Reshaping a minibinder against a phage head completion protein

The starting design is a helical minibinder of 63 residues, modelled against a phage head completion protein from Synergistales.

The target sequence: MRSTTTSIGDLRSRVIISRSERTPDGMGGWSIVPLELAVLWASVRVPSFENGVIAGGEVEIRTHIVRVRQTDITMSVQINDIVTWRGFKLVVKACRPLGREWVDFDCRLEAPE

The starting binder: SAAEAMRRIARKYREGGPAAYQEVMRDIRRLLEELPDSPRLFPRLQRLFQSIRRRYLEARRAQ

Predicted starting complex, target first:
């Protein structure tokens, strides 16, 4: 069977990584707005396991893994940062460096707006 | 065309400055979703993004 369509070594998806900030609105209130951190090539894949990870008695759904090159910016990505991919919002739930070359973000898909 | 869209995005930020940042980033996001596969176009969009972000952060810091 063909296996070349699932190569994870190719970063061929386009993503934006952003972080929500509270910004004063000038009237004594706040706005929550994104601050974009990076526009990157990435590999986006759905894990082959069907079961979610169970931690502390709660199911934590991780639906996508996003792989990017390891840089100062991608190493600065935090839990709950947003990866926007093809209009979807993928919420970062873990950041896993792979050696010195890659970082995997384990993400949960957020419902579209 | 994608190149023309990038020029429009750059002009929008140049004319509106930091107040246009959120609109400009929405435009970049939309363009990224529509961008043809081309080895030349993505780096151009990436450079445009980086330039605007840098200028925005500099302007914000000067406040």

The binder lays its second and third helices across the target's strands. Helix 2 meets target I16, E36 and R86, the connecting loop reaches target R14, and helix 3 follows the target from L35 to W41.

Every structure and every change in binding here is computed, not measured. Each candidate is compared with the parent sequence, the best design up to that point, and mutations always refer to the binder.

If we swap in Q22H, does the binder hold the target any differently? Q22, on helix 2, hydrogen bonds to the backbone of target P34. Yes, it is predicted to hold on better. The histidine gives up that bond and rests against target V33, so ring packing may be worth more here. This becomes the parent sequence.

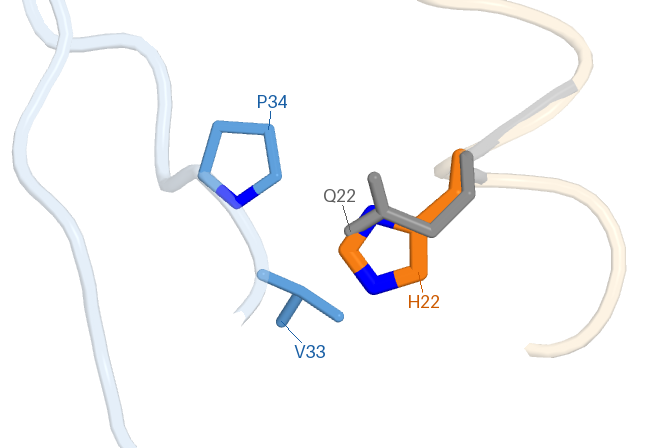
Q22H beside target V33 and P34, with the old side chain in gray, the new one in orange and target residues in blue. The close-ups each come from a single predicted structure, whose polar contacts are dashed; the text counts only contacts that most of the models share.

Does A5S/V24A do anything to binding? Neither A5 in helix 1 nor V24 in helix 2 keeps up any contact with the target. Yes, it greatly weakens predicted binding. The replacements also stay clear of the target, so contacts offer no explanation, though the binder's own packing may suffer.

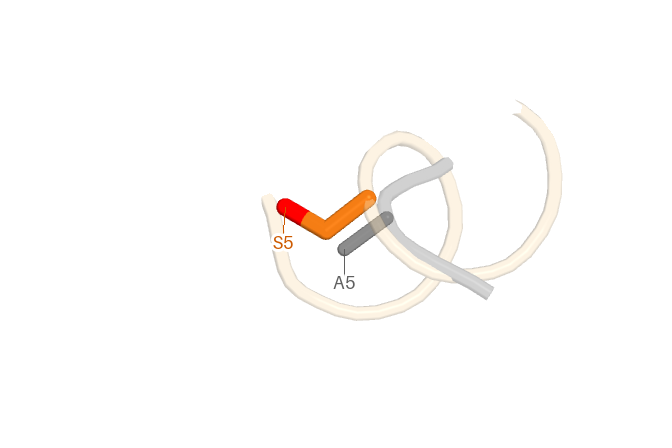
A5S, with the old binder laid onto the new pose and no target residue near enough to draw.

Would F42L be a gain or a loss? F42, on helix 3, nestles among target R14, V39, L40 and W41. A large loss, by the prediction. Leucine reaches only target W41, which suggests that it takes a broad ring to span this patch.

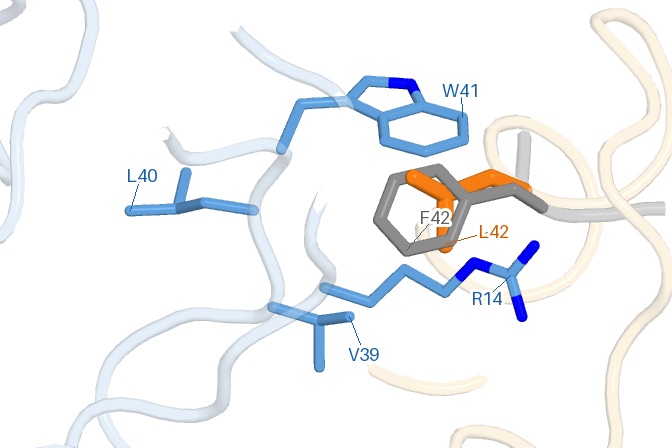
F42L with target R14, V39, L40 and W41.

Does the hold change with L35S? The binder's L35 sits in the loop and hydrogen bonds to target R14 through its backbone. Yes, the modelled hold is far weaker. Serine keeps that bond, so the cause probably lies elsewhere, perhaps in a loop that needs a sizeable hydrophobic side chain for support.

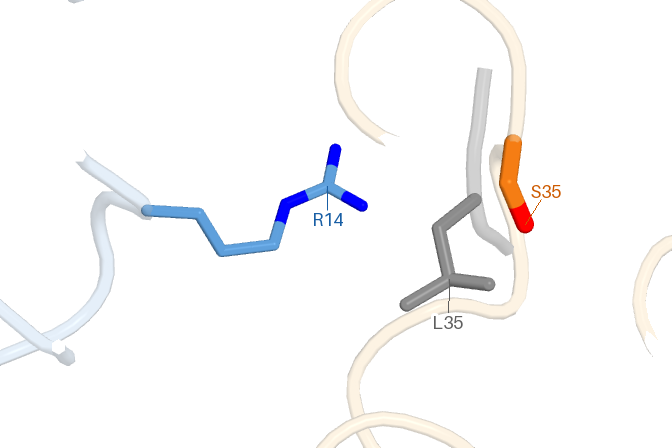
L35S with target R14.

Does F49M/L57V affect binding? On helix 3, F49 lies along target E36, L37, A38 and V39, while L57 leans on target L35. Yes, predicted binding drops sharply, and the binder has no reliable placement. Losing a flat ring and shortening a leucine could each thin the packing, but their effects cannot be separated.

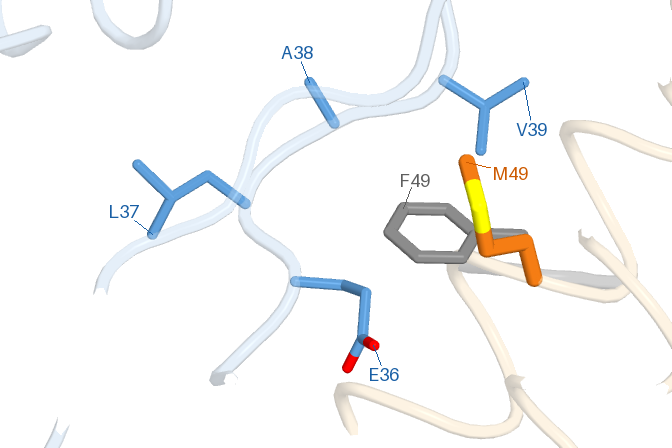
F49M laid onto the earlier pose, with target E36, L37, A38 and V39.

Is R29Y a gain or a loss? R29, on helix 2, lies against target I16 and forms a salt bridge with target E36. Neither, as modelled. Tyrosine touches both, hydrogen bonds to target E36 and adds target T84. Nearby, binder L32 trades target V39 for V15, and binder Y21 slips off target L35. These changes may cancel, and the parent sequence stays.

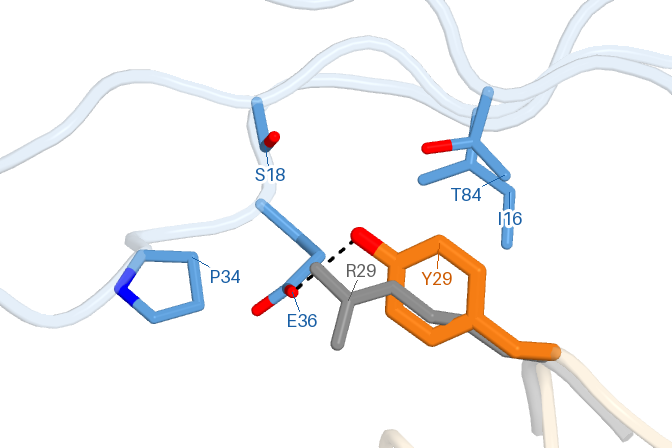
R29Y with target I16, S18, P34, E36 and T84.

Does the binder hold differently with Y21F/P36L/F42Y/R53K? Y21 touches target L35 and hydrogen bonds to target E36, and the loop's P36 grazes target R14. F42 fills its patch by target W41, while R53 meets target L37 and the backbone of target E36. Yes, it is expected to hold far less well, with no dependable pose. A lost hydroxyl, a looser loop, a crowded ring or a shorter basic side chain could each contribute.

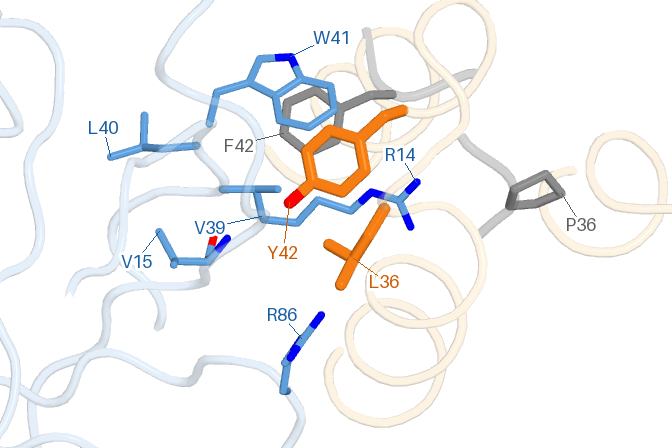
F42Y and P36L laid onto the earlier pose, with target R14, V15, V39, L40, W41 and R86.

What does L35F/F49V do to binding? Binder L35 supplies the backbone bond to target R14, and F49 covers target E36 through V39. It weakens predicted binding severely and leaves the pose uncertain. Valine is probably too small to cover that strand, although a ring in the loop may also fit poorly.

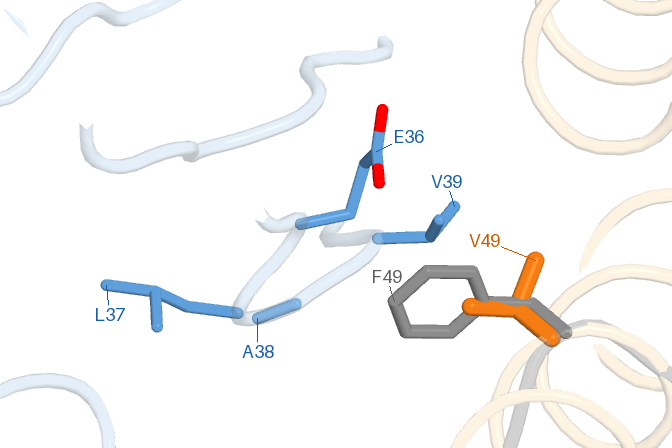
F49V laid onto the earlier pose, with target E36, L37, A38 and V39.

Would E33R help or hurt? E33, near the end of helix 2, hydrogen bonds to the backbone of target G87. Neither, in the prediction. Arginine only brushes target R14 and G87, while binder R29 picks up a hydrogen bond to target T84. The original bond seems dispensable, but the parent sequence keeps E33.

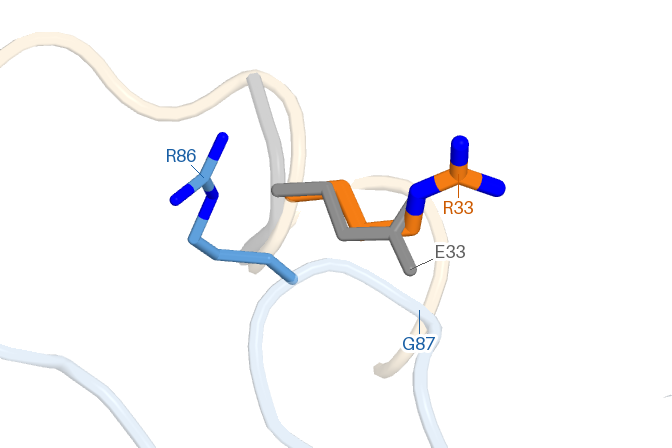
E33R with target R86 and G87.

If we swap in Y21H/E33A/L35V/L57I, does the hold change? Y21 meets target L35 and E36, E33 bonds to target G87, binder L35 bonds to target R14, and L57 touches target L35. Yes, the computed hold is much poorer, and no convincing pose emerges. Since E33 has proved replaceable once, the other three are likelier suspects, though none is isolated.

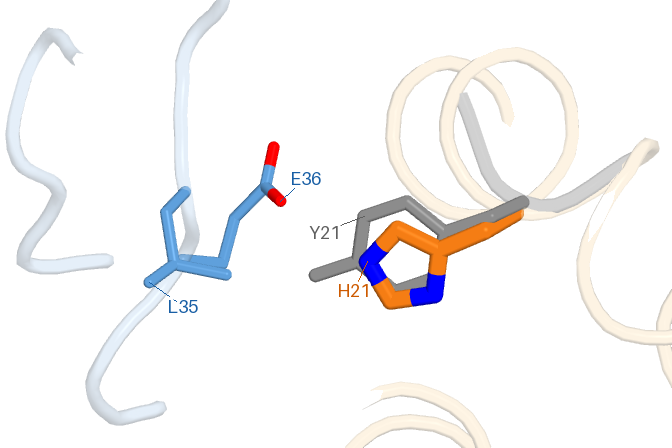
Y21H with target L35 and E36.

Does R29F/L35M alter binding? R29 contacts target I16 and pairs with target E36, while binder L35 holds target R14 by a backbone bond. Yes, modelled binding falls a long way, and the placement is unreliable. Unlike arginine or tyrosine, phenylalanine cannot donate a hydrogen bond to target E36. That is a plausible cause, though the loop changes too.

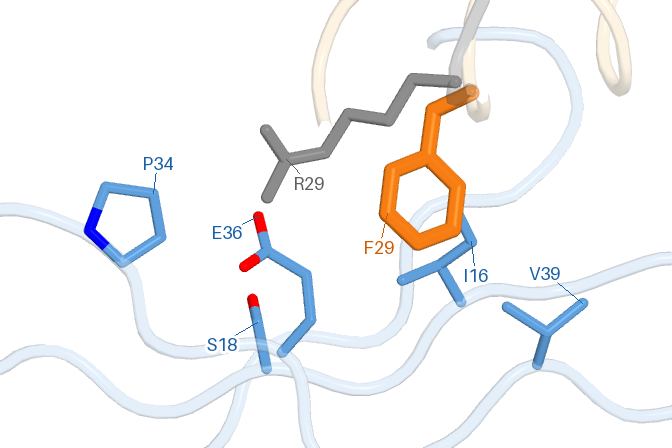
R29F laid onto the earlier pose, with target I16, S18, P34, E36 and V39.

Would R29Y/L32V be a gain or a loss? R29 sits on target I16 and E36. One helical turn along, L32 touches target R14, I16 and V39 and makes a backbone bond to R14. A predicted gain. Tyrosine again bonds to target E36 and reaches T84, while valine keeps everything but target V39. R29Y alone was neutral, so L32V appears to make the difference, perhaps by letting the helix settle beside the new ring. Both mutations join the parent sequence.

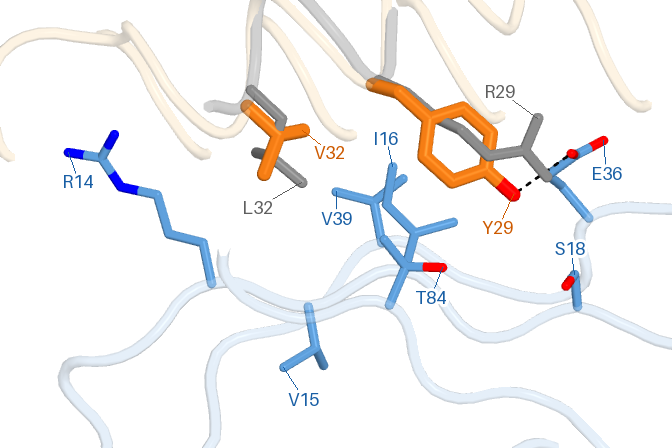
R29Y and L32V with target R14, V15, I16, S18, E36, V39 and T84.

Does L35M on its own change the hold? Binder L35 now rests against target R14 as well as bonding to it. Not really; the prediction is about the same. Methionine keeps both contacts, although binder P36 loses its backbone bond to target R14. A similarly sized hydrophobic side chain seems to serve where serine did not. The parent sequence is unchanged.

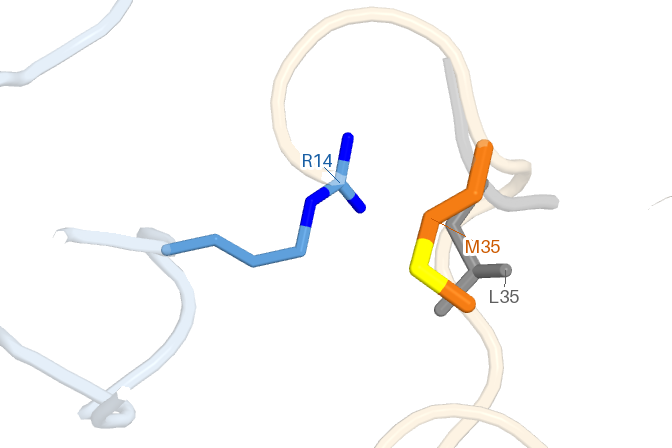
L35M with target R14.

Does Y21L/P36I/R53H/R60F do anything to binding? Y21 and R53 hydrogen bond to target E36, P36 bonds to target R14, and R60 forms a salt bridge with target E21. Yes, it is predicted to weaken binding greatly, with no trustworthy pose. Several polar links are put at risk together, so no single mutation can be blamed.

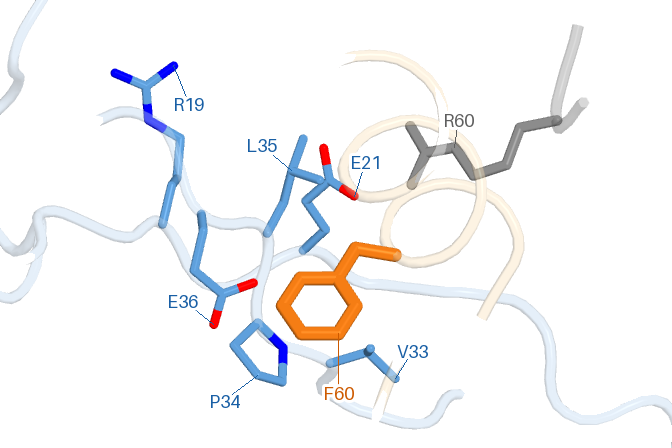
R60F laid onto the earlier pose, with target R19, E21, V33, P34, L35 and E36.

Is M25F/Y29E a gain or a loss? M25 lies against target E36, and Y29 bonds to that residue while touching target I16 and T84. A heavy predicted loss, and the pose is in doubt. Glutamate would put a negative charge beside target E36, a likely source of repulsion, and the bulkier ring at 25 may add crowding.

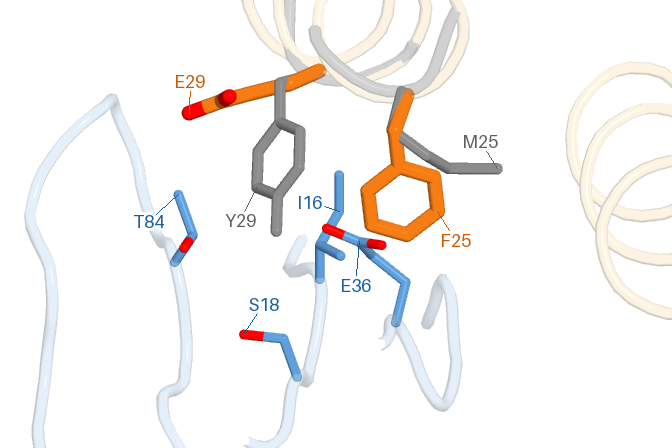
Y29E and M25F laid onto the earlier pose, with target I16, S18, E36 and T84.

With H22R/E34T/L35M/P43A, does the binder hold any differently? H22 rests on target V33, E34 grazes target R14, binder L35 touches and bonds to that arginine, and P43 has no lasting target contact. Yes, it holds on better in the model. R22 bonds to the backbone of target P34 and forms a salt bridge with target E36, which binder Y21 releases. M35 retains the backbone bond, while T34 and A43 make no regular contact. The salt bridge is an appealing explanation, but H22R is not tested alone. All four enter the parent sequence.

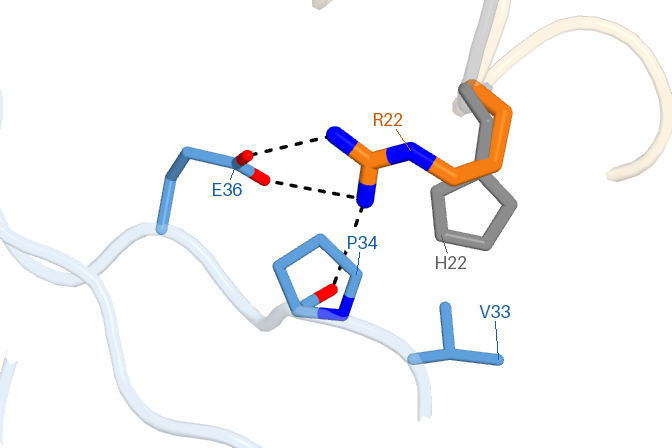
H22R with target V33, P34 and E36.

Does Q46H/R53W affect binding? On helix 3, Q46 touches target V39 and hydrogen bonds to its backbone, while R53 bonds to the backbone of target E36. Yes, predicted binding is far weaker, and the binder finds no secure placement. Stiff rings may be unable to reach the strand's backbone as these flexible side chains do.

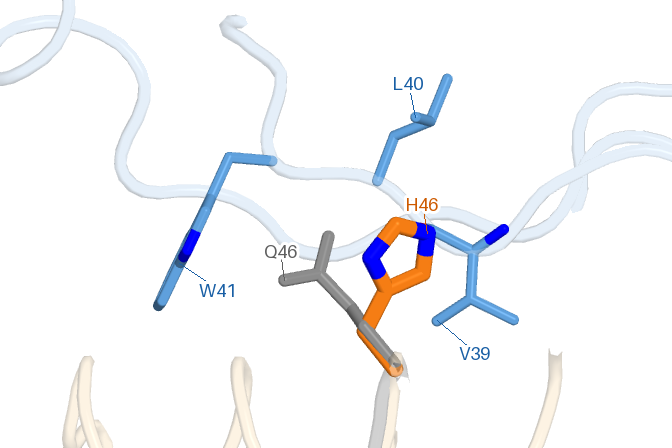
Q46H laid onto the earlier pose, with target V39, L40 and W41.

The best design overall carries Q22R/R29Y/L32V/E34T/L35M/P43A. It is predicted to bind far better than the starting design, with a confidently modelled interface.

Its sequence: SAAEAMRRIARKYREGGPAAYREVMRDIYRLVETMPDSPRLFARLQRLFQSIRRRYLEARRAQ

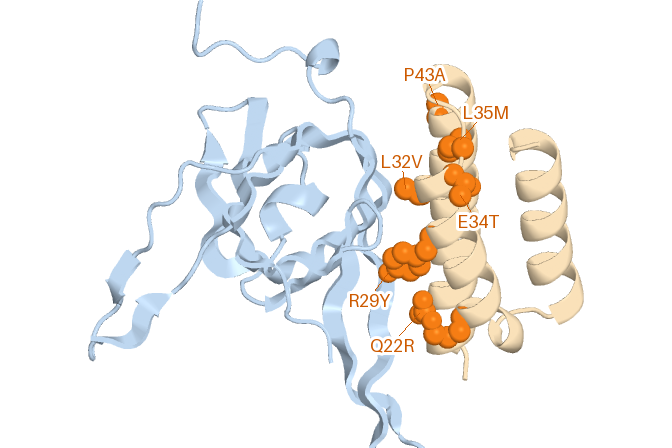
The final complex, with the target in pale blue, the binder in pale orange and side chains that differ from the start as orange spheres.

So what does this target want? Around target E36, the predictions favor hydrogen bond donors and positive charge: arginine at binder position 22 and tyrosine at 29, the latter paired with valine at 32 against target R14 and I16. In the binder's loop, they favor leucine or methionine at 35, with the backbone bonded to target R14. Binder position 33 appears more forgiving.

On helix 3, the predictions favor a broad ring at F42, where the evidence is most direct. They also support keeping F49 over the target strand, Q46 and R53 on its backbone, L57 against target L35 and R60 paired with target E21, though these are only changed in combinations. They argue against shrinking either phenylalanine, putting serine at 35, placing an acid or a purely nonpolar ring at 29, and assuming that residues away from the interface are free to change.